# Reading the interface of a minibinder for a NUDIX hydrolase-like protein

The starting design is a helical minibinder of 94 residues, set against an acidic face of a NUDIX hydrolase-like protein from Pseudomonadota. Every structure and every change in binding here comes from computation, not experiment.

Target: MNIWRPRQNIEVKALGLVWRDGLLLASEICRDDGTVDGVRPLGGRVEFGETWCDALVREFREELGVVVEVVGTPMVLENIYMHQGMVGHEVAFVCDVTFPADAYVSEGPIEYFEDNGDKCLARWYDVAQLDCGALELYPTGLKTQLRERSQST

Starting design: GREELREELRRILEEFLEEAGMEERLDEVMKFVEEMFPSQQEVFLEGLREYRRLGGDPAKAMEVLSGAKSAFHMVRQIMKLLRRLKKEQEEERQ

Computed backbone of the complex, before any changes:
Amino acid sequence: MNIWRPRQNIEVKALGLVWRDGLLLASEICRDDGTVDGVRPLGGRVEFGETWCDALVREFREELGVVVEVVGTPMVLENIYMHQGMVGHEVAFVCDVTFPADAYVSEGPIEYFEDNGDKCLARWYDVAQLDCGALELYPTGLKTQLRERSQST
Amino acid sequence: GREELREELRRILEEFLEEAGMEERLDEVMKFVEEMFPSQQEVFLEGLREYRRLGGDPAKAMEVLSGAKSAFHMVRQIMKLLRRLKKEQEEERQ
């Protein structure tokens, strides 16, 4: 009997920072039992043959029907983590995006569904209130990099 | 303009609903279309047109879209159907 194992892979993510009145648009991340673990900016996996920038535009178009403009240069965060005894590895390109001028998004939650059928809620968050013990901001380290970015201007 | 975009969306959705035997659902579906901002309506229309052009099943589409809970949900659902259809057709050509 042959022992096989899945290929190890490094997932590449592209995440868009959408700001409104100083608040960040982010979606809930749930644990396997359905409880909320934290929040993360919208976006998704970069597919084979696709640039992170094209992936970001594609993800917003597919998830919200919004054609975004990617602004500036990305932050790059590397996340190596443990999940159910297995090591996960991802690299996230995180970049500012702007919505088209006609995009009216209410202050209430945006309901959408992930590929696995799970309901997701996106809301506007005050980043200062995240990573303070109640609700985490993912990827880990994003809040710190956002703070450092604003201080370097 | 905006009125022309709405009329085009109504027409294509009416055609989908007729083929699906769900004509009575048009007003429900159009309520979500009215919640979409204009550029979002353009994306939705493009998605419906491409789905039809690729030979997608109108009954399957309307079954999914009639269950939508919001304008954003409706747009996401057609995009997911479209990607699935494109993937299936690429696999058949190989």
């Amino acid at each position: 009997m042959n022992i096989w194992r899945p290929r190890q892979n490094i997932e590449v993510k592209a995440l868009g920072l959408v700001w409104r009145d100083g608040l960040l648009l982010a979606s809930e991340i749930c644990r396997d039992d359905g409880t909320v673990d934290g929040v993360r900016p919208l976006g998704g996996r970069v597919e084979f043959g696709e640039t992170w920038c094209d992936a970001l535009v594609r993800e917003f178009r597919e998830e919200l029907g919004v054609v975004v403009e990617v602004v500036g240069t990305p932050m790059v965060l590397e996340n190596i983590y443990m999940h159910q005894g297995m090591v996960g590895h991802e690299v996230a390109f995180v970049c500012d995006v702007t919505f088209p001028a006609d995009a009216y998004v209410s202050e209430g939650p945006i309901e959408y569904f992930e590929d696995n059928g799970d309901k997701c809620l996106a809301r506007w968050y005050d980043v200062a209130q995240l990573d303070c013990g109640a609700l985490e901001l993912y990827p880990t380290g994003l809040k710190t990099q956002l703070r450092e970015r604003s201080q370097s201007t | 303009g905006r009125e022309e975009l709405r009329e085009e969306l109504r027409r294509i959705l009416e055609e989908f609903l007729e083929e699906a035997g769900m004509e009575e659902r048009l007003d429900e579906v159009m309520k979500f279309v009215e919640e979409m901002f204009p550029s979002q309506q353009e994306v939705f229309l493009e998605g419906l047109r491409e789905y039809r052009r690729l030979g997608g099943d109108p009954a399957k589409a309307m079954e999914v879209l009639s269950g939508a809970k919001s304008a954003f949900h409706m747009v996401r659902q057609i995009m997911k159907l479209l990607r699935r259809l494109k993937k299936e057709q690429e696999e058949e050509r190989q």

Two parts of the binder meet the target. Around the start of helix 3, binder F37, P38 and S39 gather at the target's D102 loop, while Q40, V43 and E46 follow the target from R61 to G65. On helix 5, binder F72 and H73 meet hydrophobic side chains, and R76 and R83 reach acidic ones. Each variant is built on the running best, which at first is this design, and compared with it.

## The hydrophobic contacts

The first variant combines V43Y and F72V. Binder V43 rests against target R61 and G65, and F72 against target L64 and I110. Predicted binding is greatly reduced, with no reliable placement on the target, so the starting design stays. Tyrosine may crowd the backbone at G65, or valine may fit poorly beside L64, but the two effects cannot be separated.

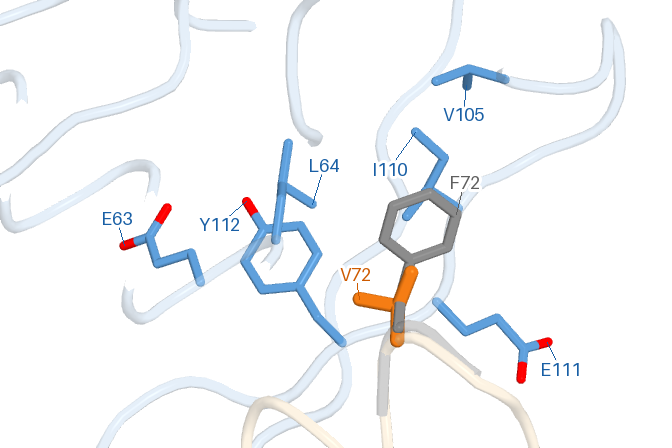
F72V overlaid on the earlier pose, with the old side chain in gray, the new one in orange, and target residues including L64, I110 and Y112 in blue. Dashes in these pictures mark polar contacts in a single prediction; the text counts only contacts that most of the models share.

Next come R2K and F37M. Binder R2 has no lasting contact with the target, whereas F37 lies against target V66, D102 and A103. The pair sharply reduces predicted binding, yields no dependable pose and is dropped. F37M is the likelier cause, since a flexible methionine may cover this loop less well than a flat ring.

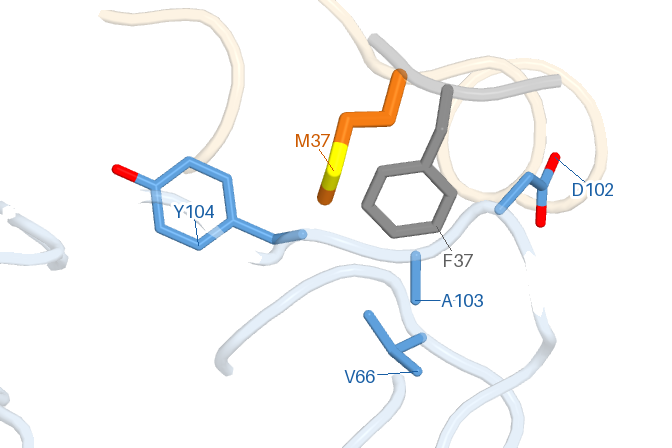
F37M beside target V66, D102, A103 and Y104.

F37M appears again, now with A59S and F72R. This replaces the binder's rings at the target's D102 loop and at L64 and I110, along with an alanine outside the interface. Predicted binding is reduced, and the variant is set aside. M37 touches target A103 and Y104, while R72 lies along L64, Y104 and Y112, hydrogen bonding to Y104 and the E111 backbone. Binder E46, however, loses its salt bridge to target R61. The surroundings of position 72 evidently offer polar partners, though the new bonds may not repay the losses elsewhere.

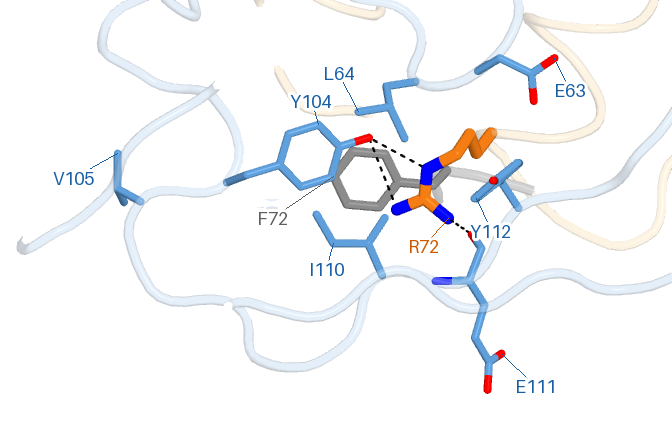
F72R among target L64, Y104, E111 and Y112.

## The D102 loop and the acidic patch

Another variant carries F37I, F72G and R76E. Besides the two phenylalanines, it changes binder R76, which forms salt bridges with target E63 and D115 and a hydrogen bond to the F113 backbone. The result is a large reduction in predicted binding and no settled pose, so nothing is kept. Glutamate is probably repelled by the acidic patch, and glycine may both leave a gap and loosen helix 5.

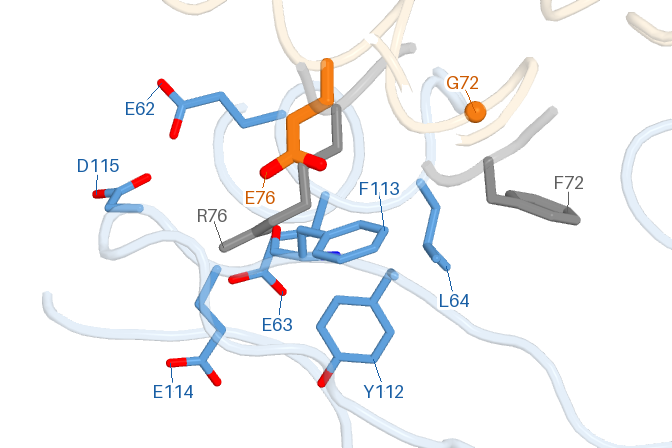
R76E and F72G near target E63, L64, F113 and D115.

F37E and F72P replace the same rings, at target V66 and L64 respectively, while L85F changes a binder residue with no regular target contact. Predicted binding is again much reduced, and the starting design remains. The complex is too uncertain to read contacts from, but glutamate would sit near the like charge of target D102, and proline could distort the binder's backbone.

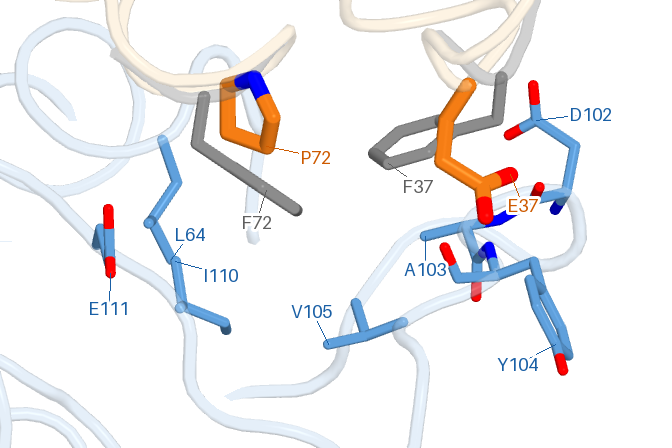
F72P and F37E superimposed on the earlier pose, with target L64, D102, A103 and I110.

The next set is S39Y, Q40S, H73F and R83L. Binder S39 hydrogen bonds to target D102, Q40 bonds to the L64 backbone, H73 leans on F113, and R83 pairs with E47 and E62. Together they reduce predicted binding severely, leave no convincing pose and are discarded. Lost polar contacts are a plausible cause: tyrosine is bulky for the serine's place, serine lacks glutamine's reach, and leucine has no charge.

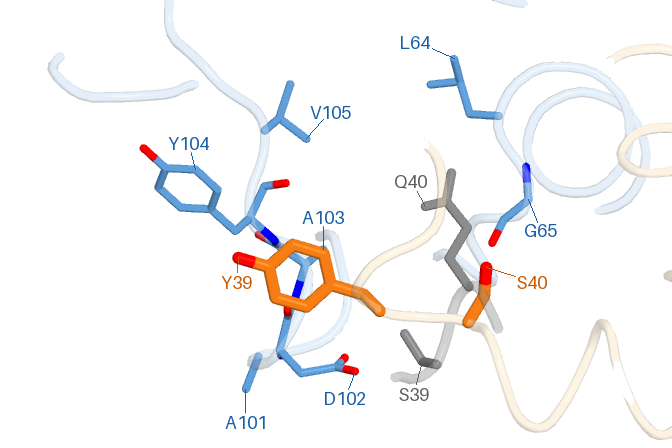
S39Y and Q40S placed on the earlier pose, near target L64, G65 and D102.

F72L, V75M, R76V and R83N all fall on helix 5. Binder F72 touches target L64 and I110, V75 only grazes R61, L64 and G65, and the arginines pair with E63, D115, E47 and E62. Predicted binding is greatly reduced, so the running best stands. No clear binding arrangement emerges, perhaps because neither valine nor asparagine can supply those salt bridges.

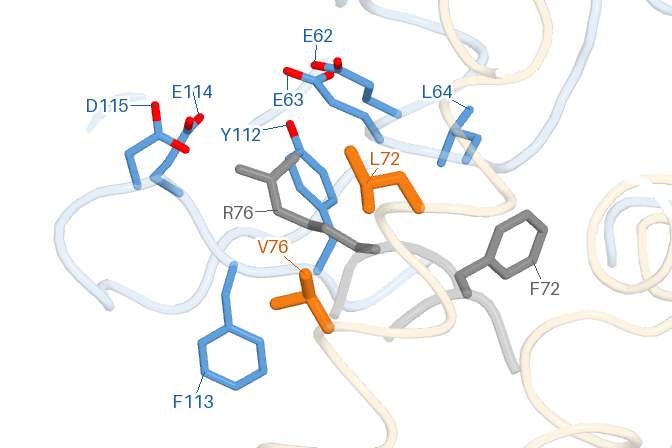
R76V and F72L overlaid on the earlier pose, with target E63, L64, Y112 and D115.

F37L, R76V and R83V exchange the binder's ring at the target's D102 loop and the same two salt-bridging arginines for aliphatic side chains. Here too the reduction in predicted binding is large, the placement is uncertain, and the variant is dropped. Nonpolar groups are probably poor company for the target's carboxylates, although the missing ring may also contribute.

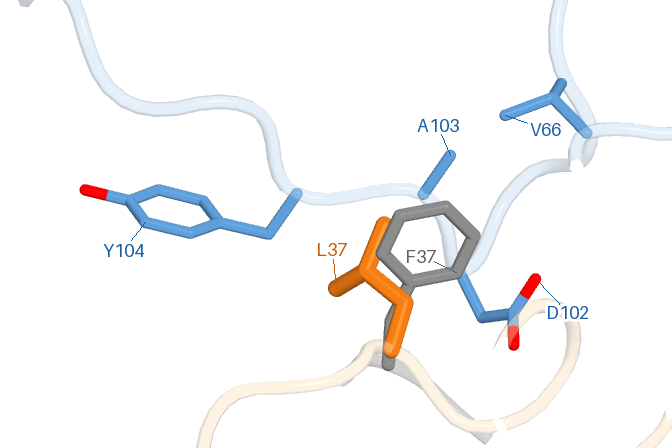
F37L on the earlier pose, beside target V66, D102, A103 and Y104.

K60E and R83K follow. Binder K60, on helix 4, makes no sustained target contact. R83 bridges to target E47 and E62 while sitting near the positive charge of R58. Predicted binding is greatly improved, and both replacements enter the running best. K83 keeps both salt bridges and is still close to R58, so the contacts do not explain the gain. Lysine may fit this mixed-charge site more comfortably, or E60 may act indirectly through the binder's fold.

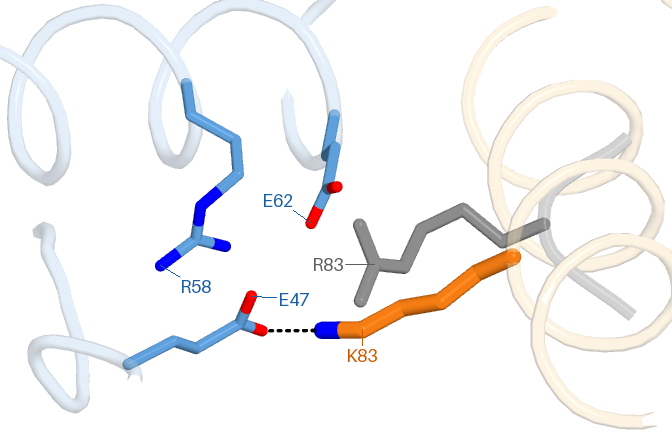
R83K with target E47, R58 and E62.

## Around target L64 and Y104

The next variant brings V29I, F37A, F72P and H73F. Binder V29 is outside the interface, F37 now touches target V66, D102, A103 and V105, F72 meets L64 and I110, and H73 meets F113. This combination reduces predicted binding and is not kept. A37 reaches only D102, P72 touches E111 and F113 instead of the old partners, and F73 stays on F113. Thinner coverage of the loop may be responsible, along with the loss of binder E46's salt bridge to target R61.

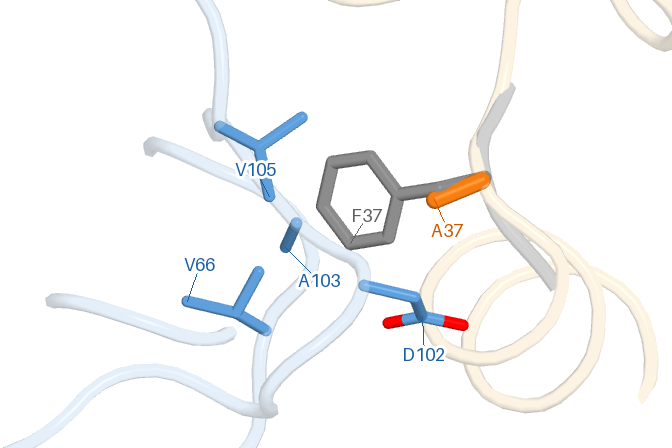
F37A next to target V66, D102, A103 and V105.

D27E, K31S and E34D alter helix 2 residues that do not engage the target, and F72T replaces the ring against target L64 and I110. Predicted binding is improved, and all four are carried forward. T72 sits against target L64 and Y112 and hydrogen bonds to Y104. Binder Q40 also gains a bond to Y104, and F37 now touches it, although S70 loses its bond to the target's E111 backbone and R76 a salt bridge to E114. Threonine, with both a methyl and a hydroxyl, may suit this partly polar site, but the helix 2 replacements could share the credit.

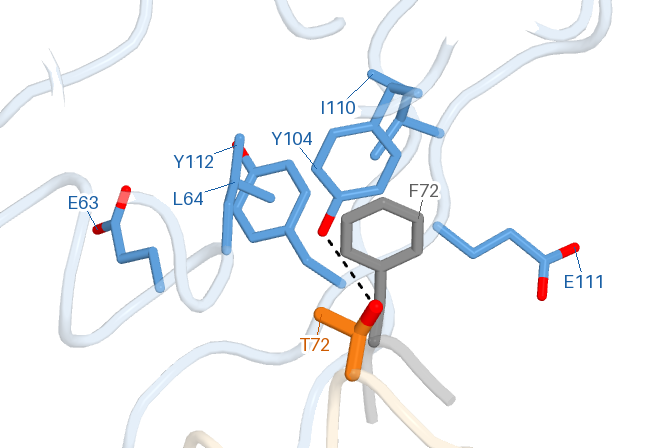
F72T among target L64, Y104, I110 and Y112.

## Helix 5 and the scaffold behind it

P38Y, H73M and R76K come together. Binder P38 just brushes target D102, and H73 rests on F113. R76 lies against target E62 and E63, pairs with D115 and hydrogen bonds to the F113 backbone. Predicted binding is sharply reduced, leaving the running best as it is. Y38 makes a backbone hydrogen bond to D102, M73 still touches F113, and K76 pairs with E63 and D115 while keeping the backbone bond. Binder T72 loses its bond to target Y104, yet the contacts hardly account for so large a drop. Arginine's broad charged tip may fit better than lysine's, or proline may help shape the start of helix 3.

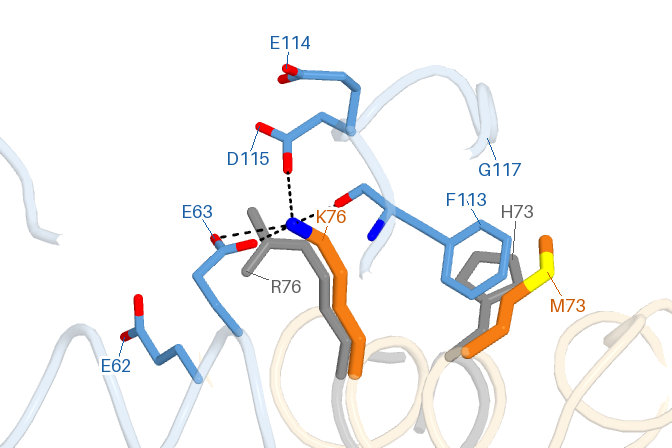
R76K and H73M near target E62, E63, F113 and D115.

L17A and E18R on helix 1 join M62I on helix 4. None of these binder residues is in steady contact with the target. The three improve predicted binding, and this variant becomes the running best. The new side chains also stay out of the interface, though binder V75 now settles against target G65. A small adjustment in how the helices pack is possible, but the cause is unclear.

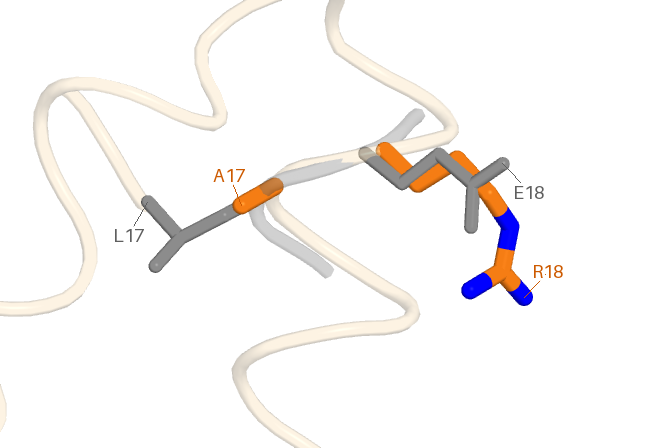
L17A and E18R on the binder, with no target residue near enough to draw.

M79N and K83Y change neighboring turns of helix 5. Binder M79 lies across target R61 and E62, and K83 forms salt bridges with E47 and E62. Predicted binding is reduced, so neither is retained. N79 touches only E62, and Y83 finds no lasting partner. Losing the charge pairs and some of the methionine's coverage is the likely cost.

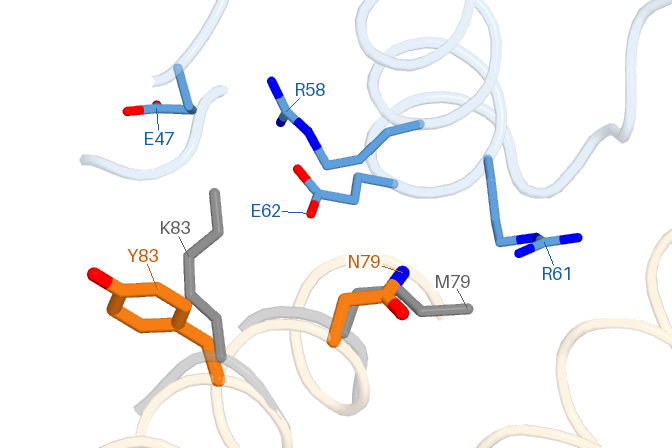
M79N and K83Y with target E47, R58, R61 and E62.

Next, H73F accompanies R76M. Both original binder residues touch target F113. R76 also bonds to its backbone, contacts E63 and D115, and now forms a salt bridge with E62. A large reduction in predicted binding follows, and the variant is dropped. F73 and M76 touch only F113. Methionine offers a long side chain without charge or hydrogen bond donors, which suggests that length alone is not enough here.

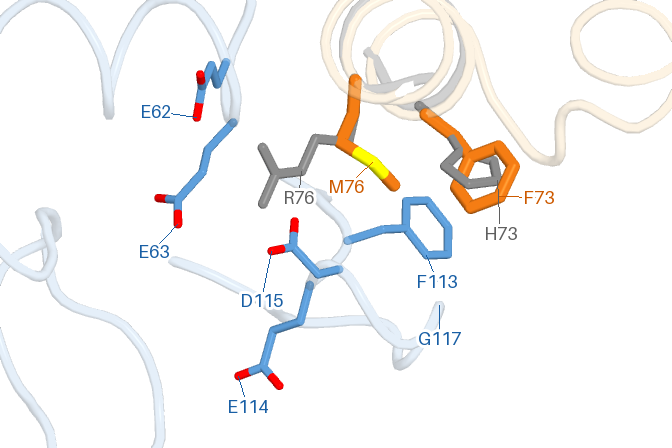
R76M and H73F beside target E62, E63, F113 and D115.

V43R, V75L and R76F replace the two binder valines against target G65 and the arginine that links to target E62 and F113. Predicted binding is greatly reduced, no trustworthy pose is found, and the running best holds. Larger side chains may block the close approach to G65, while phenylalanine cannot make the arginine's polar contacts.

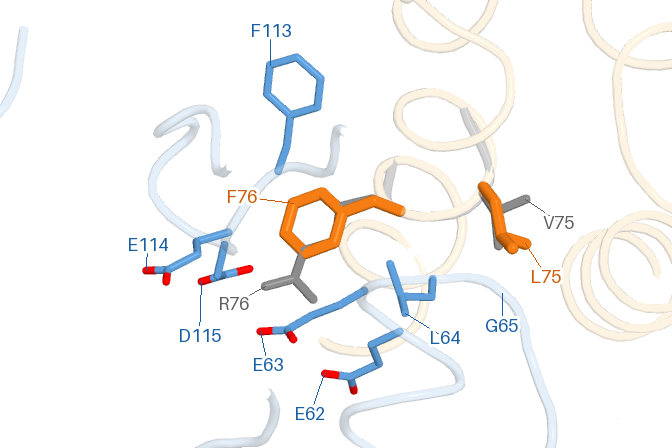
R76F and V75L superimposed on the earlier pose, with target E62, G65, F113 and D115.

## The whole interface

The best design overall carries L17A, E18R, D27E, K31S, E34D, K60E, M62I, F72T and R83K, and its predicted binding is greatly improved over the start, with a confidently modelled interface.

Final design: GREELREELRRILEEFAREAGMEERLEEVMSFVDEMFPSQQEVFLEGLREYRRLGGDPAEAIEVLSGAKSATHMVRQIMKLLKRLKKEQEEERQ

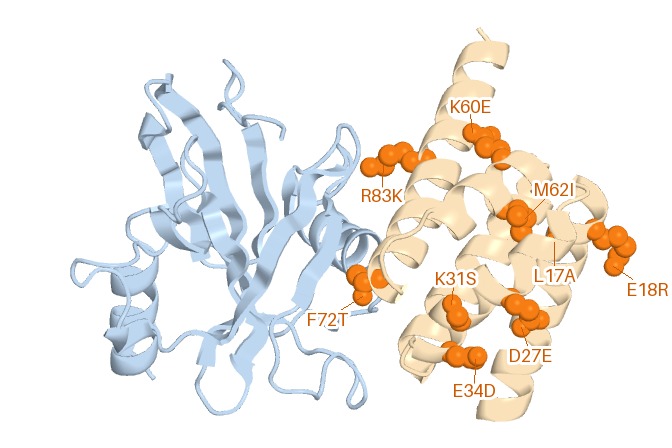
The final complex, with the target in pale blue, the binder in pale orange, and side chains that differ from the start as orange spheres.

The predictions favor positive charge on helix 5, facing the target's acidic patch. That means arginine at binder position 76, reaching target E62, E63, D115 and the F113 backbone, and lysine at 83, paired with E47 and E62. Between them, methionine at 79 covers target R61 and E62. Every variant that replaces R76, even with lysine, has much weaker predicted binding, though each also changes something else.

Around the target's D102 and Y104, the favored binder residues are an aromatic phenylalanine at 37 and hydrogen bonding side chains at 39, 40 and 72: serine, glutamine and threonine. Compact valines at 43 and 75 sit against target G65, glutamate at 46 pairs with R61, and histidine at 73 rests on F113.

The predictions argue against neutral or acidic residues at 76 and 83, giving up the ring at 37, and adding bulk opposite target G65. Positions outside the interface can also improve predicted binding. Because the replacements come in groups, each preference for a single position remains an inference.